# Designing an antibody against a DUF2147 domain-containing protein

The target is a DUF2147 domain-containing protein from Acetobacteraceae: MLGQWETREHDGVFEIKPCGGELCGRLVGMRYTGEIPKAKDGTSECGLLMLTGFVPDSDDAGRWNGHILDPDSGKVYQAQIWSPRDGVLKLRGYVGIPLFGETHTWARYGGTIGARCQMP

The starting antibody Fv, numbered sequentially along each chain, is: VH: QVQLVQSGAEVKKPGSSVKVSCKASGGTFRYYNYSWVRQAPGQGLEWMGGINPYDGTTNYAQKFQGRVTITADESTSTAYMELSSLRSEDTAVYYCAREARLEFYGIEIYFRGLDIWGQGTTVTVSS VL: QSALTQPASVSASPGQSITISCTGTSSNIGGGAIVSWYQQHPGKAPKLLIFDDDMRPSGVSHRFSGSKSGNTASLTISGLQAEDEADYYCASDDLGNQLVFGTGTKVTVL

Predicted complex (target, then binder):
Amino acid sequence: MLGQWETREHDGVFEIKPCGGELCGRLVGMRYTGEIPKAKDGTSECGLLMLTGFVPDSDDAGRWNGHILDPDSGKVYQAQIWSPRDGVLKLRGYVGIPLFGETHTWARYGGTIGARCQMP
Amino acid sequence: QVQLVQSGAEVKKPGSSVKVSCKASGGTFRYYNYSWVRQAPGQGLEWMGGINPYDGTTNYAQKFQGRVTITADESTSTAYMELSSLRSEDTAVYYCAREARLEFYGIEIYFRGLDIWGQGTTVTVSS
Amino acid sequence: QSALTQPASVSASPGQSITISCTGTSSNIGGGAIVSWYQQHPGKAPKLLIFDDDMRPSGVSHRFSGSKSGNTASLTISGLQAEDEADYYCASDDLGNQLVFGTGTKVTVL
């Protein structure tokens, strides 16, 4: 699950790396015009730590449980990530119990990321 | 904007079944979860169950388990709720509703807040 | 998985503020389950006022606010107006992924 992953809507790239025995993810690519998007607290969203604290699920070893930050509201939500096959990442954000159906697939990103996290 | 348009009123006999449809307009059906909620005359709201149309996953209220079936047809953007073994106490207005969702950078956060409601379908069960 | 408890009715004069309680248990609200709030005028479908405990959908007046503490969620309506006269319902998940509505509160504007 390490590396750069493009979101289903093609508007973001996250880079997943080890962080202190966990997995973490930063927003490293964005599609935007004008000024770099900023979080609620005014910090740049470029390189923003948004995926935190991912550890293996105790009952489903293929799944990792962690948290995701919404930079617009500052709220933190529960999330699961898993890779059902090579080149495919699934992520589900939720509140409460993660029994919702799966909805979205991320793919490996092989493109370029410019200064200020600009995607081509 | 997104609208949920439900099928028309129904009058049913005890022991029969009813199937209510809920058509979503606006082209986003498969990206949201949908719930069914009923309201008996002069009574409060009662959640019956819901569905994720993308993978067909359902979840039913304990009270209705075994009597309710919720389905979805992505090709027509329509959800369905079928209630079997009808009794007089099943007389109610039946609503479909869309579950709220936040999206940022292609990440979706699913909630159980019902942000778009259909107009309601009155089902009357009488002999 | 019992209904969430709300007062049957609350009344106040225009311009006043009211608070509607929604009390659950440690297995739902007290266990961290999120709360949503709905307004329903007679003969109409419900309308979402608050989701995720305190978030307002676009188009909902900031006179409506939500909060949650312990086993209780609260909806506050400030600057009460005649059109706020309606029924109000809270809702929350329980541990079994069951959505549960509150008993409902009739708000009367005097």

Every structure and binding outcome here comes from computation, with nothing measured.

## The heavy-chain CDR3 and surrounding loops

What happens when heavy glutamate 108 changes to leucine, light aspartate 54 to asparagine and light glycine 96 to glutamine? Glu108 hydrogen-bonds to target His104 and Gly93, Asp54 forms a salt bridge with target Lys75, and Gly96 grazes target Ile97.

Result: Computed binding is essentially unchanged, so the starting design remains the baseline. Leu108 keeps the backbone bond to Gly93 and rests against His104, Asn54 hydrogen-bonds to Lys75, and Gln96 finds no lasting partner. Neither original negative charge appears essential.

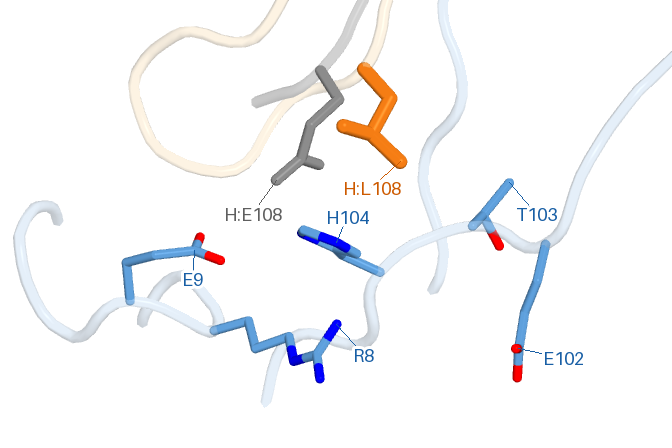
Heavy glutamate 108 (gray) to leucine (orange), with target Glu9, Glu102 and His104 in blue. The close-ups each come from a single predicted structure, whose polar contacts are dashed; only those that persist from model to model count as bonds in the text.

What about heavy isoleucine 107 to asparagine with light aspartate 52 to leucine? Ile107 sits among target Phe14, Ile68, Leu91 and Trp106, while Asp52 bonds to target Lys75 and Tyr77.

Result: The pair is predicted to destabilize the complex and is dropped. Asn107 loses Phe14, and Leu52 touches Tyr77 but forms none of the old bonds. Either a polar amide in a hydrophobic pocket or the missing bonds could be responsible.

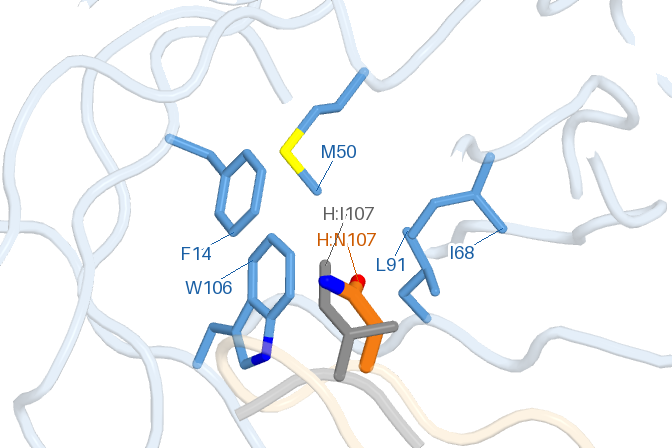
Heavy isoleucine 107 to asparagine, with target Phe14, Ile68, Leu91 and Trp106.

How does a candidate fare with heavy tyrosine 54 to leucine, heavy arginine 101 to tyrosine and light methionine 55 to tryptophan? Tyr54 lies against target Glu102, Arg101 brushes target His104, and Met55 meets target Ser73 and Lys75.

Result: Computed binding goes down, and the baseline stands. Leu54 still reaches Glu102, but neither new aromatic ring holds a contact, and heavy Tyr110 trades target Phe100 for Leu99. Losing the methionine's packing may contribute.

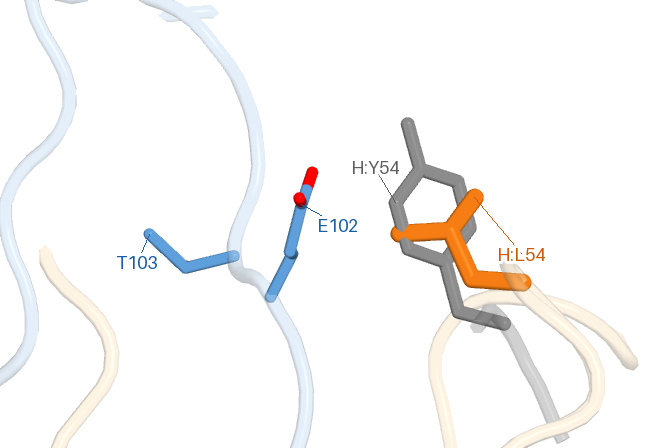
Heavy tyrosine 54 to leucine, with target Glu102 and Thr103.

What follows from heavy glycine 106 to leucine alone? Gly106 lightly contacts target Thr7, Glu9, Asp11 and Trp106.

Result: Computed binding drops sharply, so glycine stays. No reliable bound arrangement emerges. The loop probably lacks room for a side chain here, or needs a backbone shape that glycine adopts easily.

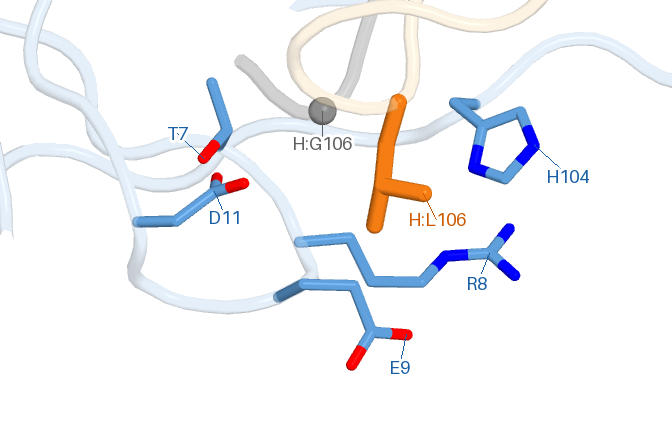
Heavy glycine 106 to leucine, with target Thr7, Glu9 and Asp11.

What if heavy isoleucine 107 changes to glutamine and light methionine 55 to tryptophan? Ile107 occupies the pocket around target Leu91 and Trp106, and Met55 touches target Ser73 and Lys75.

Result: This candidate is predicted to destabilize the complex greatly and is set aside. The antibody cannot be placed with confidence. Both polar replacements at 107 accompany losses, suggesting a preference for a hydrocarbon side chain, though neither is tested alone.

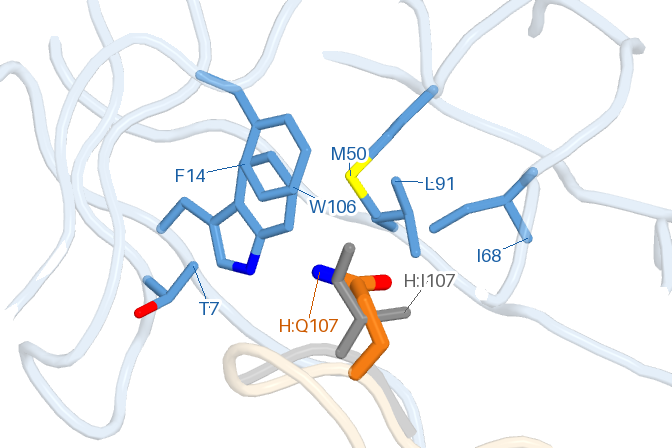
Heavy isoleucine 107 to glutamine, with target Phe14, Ile68, Leu91 and Trp106.

What comes of heavy glutamate 108 to phenylalanine with heavy phenylalanine 111 to glycine? Glu108 bonds to target Gly93 and His104, while Phe111 covers target Tyr77 and Val95.

Result: Computed binding falls, leaving the baseline in place. Phe108 gains a backbone bond to His104 but loses the one to Gly93. Gly111 only skims Val95, and light Asp52 loses its salt bridge to target Lys75. Removing the side chain at 111 plausibly costs packing, although Phe108 may share the blame.

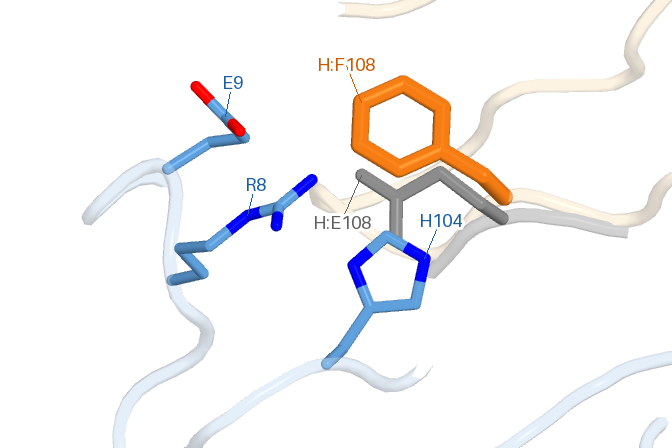
Heavy glutamate 108 to phenylalanine, with target Arg8, Glu9 and His104.

How do heavy aspartate 55 to arginine, heavy tyrosine 105 to glutamate and light aspartate 52 to tyrosine act together? Asp55 has no regular target partner, and Asp52 bonds to target Lys75 and Tyr77. Tyr105 nestles against target Phe14, Leu27 and Met30 and hydrogen-bonds to Glu45.

Result: Computed binding goes down steeply, and the candidate is discarded. There is no dependable structure to inspect. One likely problem is that Glu105 would bring a negative charge into a hydrophobic patch beside the acidic Glu45.

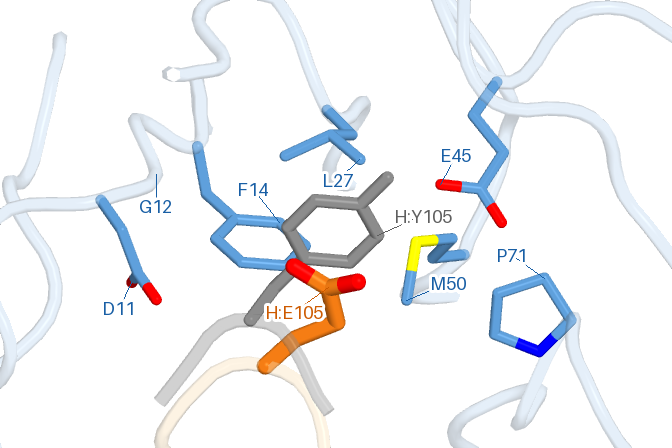
Heavy tyrosine 105 to glutamate, with target Phe14, Leu27 and Glu45.

What does heavy glutamate 108 to arginine do alone? Glu108 bonds to target His104 and Gly93, near the target's Glu9 and Glu102.

Result: The replacement is predicted to stabilize the complex and enters the baseline. Arg108 forms a salt bridge with Glu102 and a backbone bond to His104, giving up Gly93. The antibody shifts, so that heavy Gly106 also bonds to His104, heavy Tyr110 bonds to Glu102, and heavy Glu103 no longer sits near the like-charged Glu9. A positive charge seems to suit this acidic edge, and the repositioning may matter too.

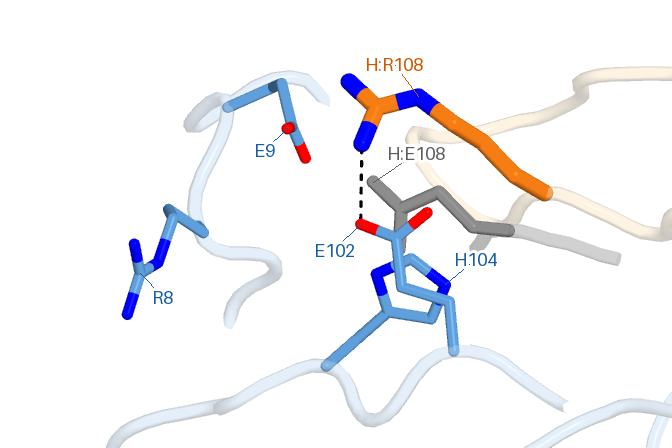
Heavy glutamate 108 to arginine, with target Glu9, Glu102 and His104.

What happens with heavy arginine 108 to lysine and light aspartate 54 to tyrosine? Each forms a salt bridge, Arg108 with target Glu102 and Asp54 with target Lys75.

Result: Computed binding falls far below the baseline, and neither replacement is kept. Lys108 preserves arginine's contacts, whereas Tyr54 hardly reaches Lys75. Since asparagine is tolerated at light 54, tyrosine's bulk is a likelier culprit than the lost charge, but a cost from lysine cannot be excluded.

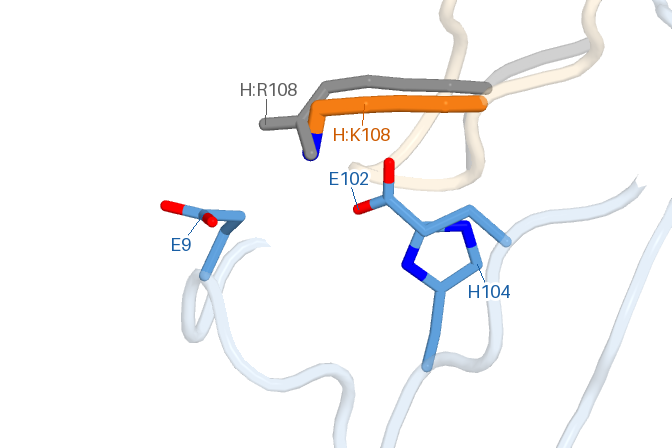
Heavy arginine 108 to lysine, with target Glu9, Glu102 and His104.

## The light-chain loops and the hydrophobic contacts

What is the effect of light aspartate 93 to leucine? This CDR3 residue makes no persistent contact with the target.

Result: It is predicted to destabilize the complex, so aspartate stays. Leu93 also stands clear of the target, and the contacts do not explain the loss.

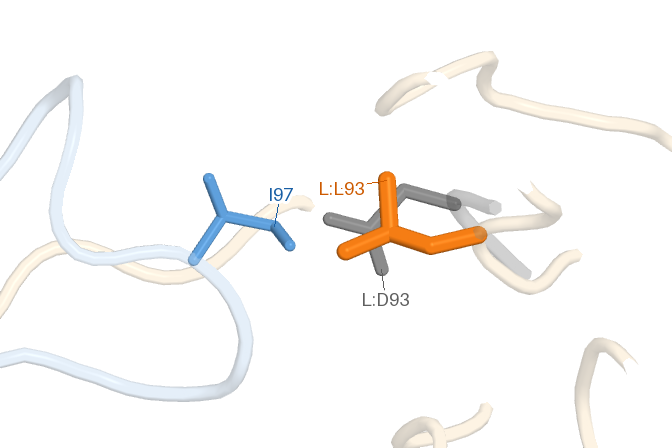
Light aspartate 93 to leucine, with target Ile97.

What about heavy asparagine 59 to lysine, heavy tyrosine 105 to asparagine and heavy phenylalanine 111 to tyrosine? Asn59 lacks a consistent contact. Tyr105 touches target Asp11, Phe14, Leu27 and Met30 and bonds to Glu45, while Phe111 meets target Tyr77 and Val95.

Result: Computed binding goes down sharply, and the baseline holds. The antibody's placement is uncertain. This second large loss without Tyr105 suggests that its ring matters, although both candidates carry other replacements.

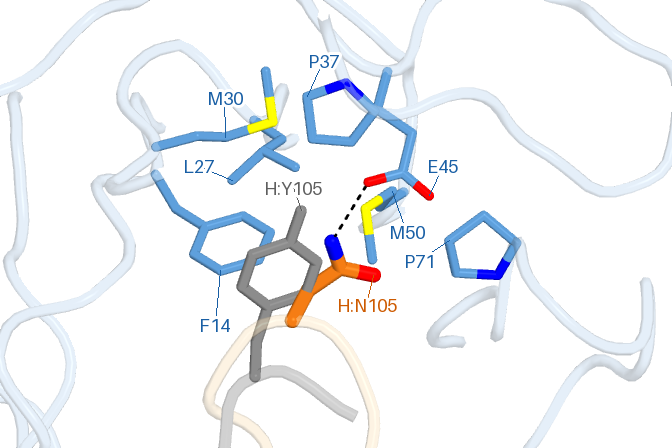
Heavy tyrosine 105 to asparagine, with target Phe14, Leu27, Met30 and Glu45.

How does heavy phenylalanine 104 to tryptophan combine with light asparagine 97 to lysine? Phe104 lies against target Met50 and the stretch from Ile68 to Pro71, and Asn97 touches target Phe100.

Result: The pair is predicted to destabilize the complex severely and is rejected. Trp104 keeps the same neighbors, while Lys97 loses hold of the target. The larger ring may fit poorly, but the contacts alone do not account for so large a drop.

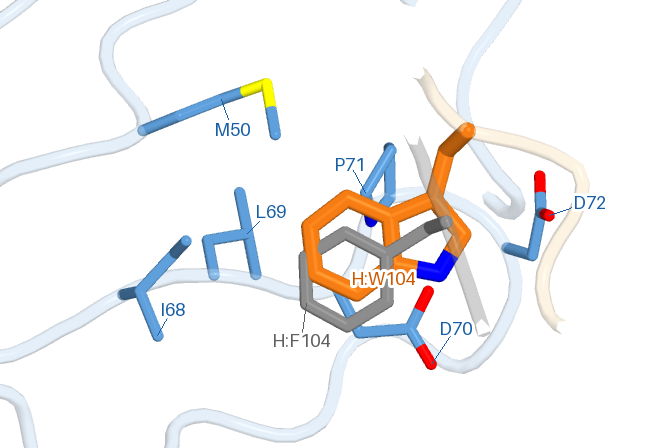
Heavy phenylalanine 104 to tryptophan, with target Met50, Ile68 and Pro71.

What if heavy leucine 102 changes to valine, heavy phenylalanine 111 to leucine and light isoleucine 34 to valine? Leu102 contacts target Tyr77, Ile34 contacts target Val95, and Phe111 touches both.

Result: Computed binding goes up, and all three join the baseline. Val102 and Leu111 meet Tyr77, and Val34 retains Val95. Heavy Ile109 gains target Tyr94, and heavy Arg112 gains target Val95 and Phe100. Meanwhile, light Asp52 loses its hydrogen bonds to the target and light Asp54 its salt bridge. Smaller hydrophobic side chains may let neighboring residues settle closer, though no single replacement can be credited.

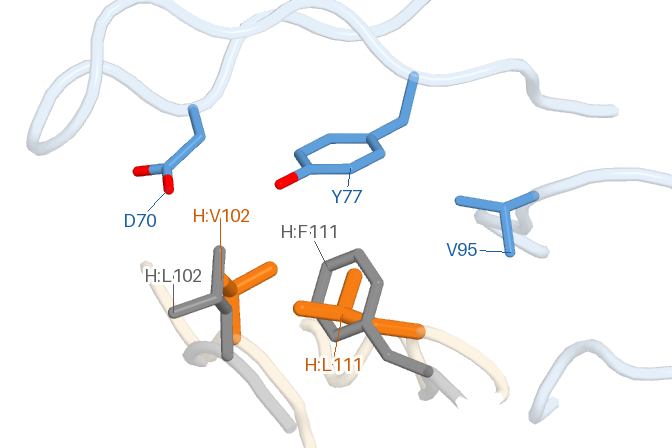
Heavy phenylalanine 111 to leucine and leucine 102 to valine, with target Asp70, Tyr77 and Val95.

What comes of light aspartate 54 to serine with light asparagine 97 to lysine? Asp54 now has no stable target partner, and Asn97 rests on target Phe100.

Result: This candidate is predicted to stabilize the complex and becomes the baseline. Ser54 stays off the target, while Lys97 reaches both target Leu99 and Phe100, perhaps through its long hydrocarbon stem. The same lysine makes no lasting contact in the heavy Trp104 candidate, so its value probably depends on its surroundings. Serine may also contribute.

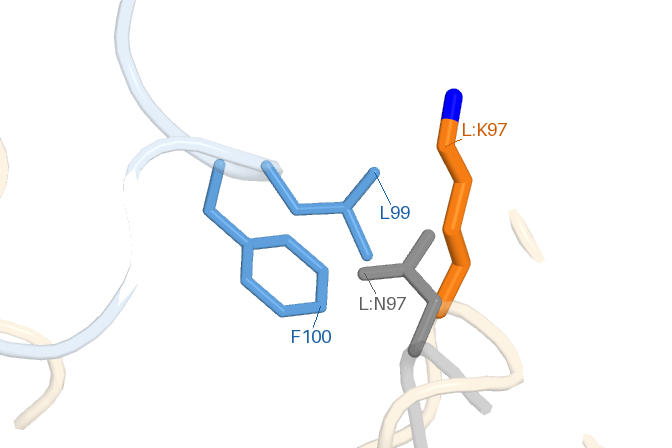
Light asparagine 97 to lysine, with target Leu99 and Phe100.

## The whole interface

The best design carries heavy Val102, Arg108 and Leu111 with light Val34, Ser54 and Lys97. Its computed binding is far above that of the start, and its interface is modelled with confidence.

Its sequence is: VH: QVQLVQSGAEVKKPGSSVKVSCKASGGTFRYYNYSWVRQAPGQGLEWMGGINPYDGTTNYAQKFQGRVTITADESTSTAYMELSSLRSEDTAVYYCAREARVEFYGIRIYLRGLDIWGQGTTVTVSS VL: QSALTQPASVSASPGQSITISCTGTSSNIGGGAVVSWYQQHPGKAPKLLIFDDSMRPSGVSHRFSGSKSGNTASLTISGLQAEDEADYYCASDDLGKQLVFGTGTKVTVL

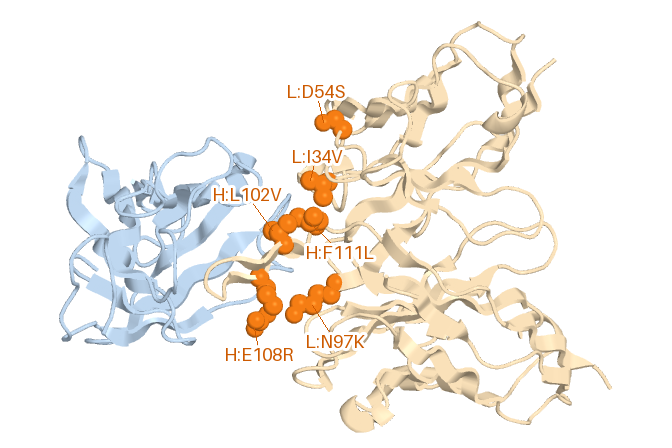
The final complex, with the target pale blue, the antibody pale orange and the replaced side chains as orange spheres.

What does this target want from a binder? The predictions favor an interface carried by the heavy-chain CDR3, with aromatic Phe104 and Tyr105 and aliphatic Ile107 on the target's hydrophobic strands, and glycine at 106. They favor arginine at heavy 108, facing target Glu102 and His104. Modest hydrophobic side chains at heavy 102, heavy 111 and light 34 do well as a group around target Tyr77 and Val95. In that setting, light Lys97 beside target Leu99 and Phe100 is favored together with light Ser54.

The clearest things to avoid are leucine at heavy 106 or light 93, each of which lowers computed binding on its own. With less certainty, because the replacements come in combinations, the predictions also disfavor polar side chains at heavy 107, losing the ring at heavy 105, glycine at heavy 111, and bulkier aromatics at heavy 104, light 54 or light 55.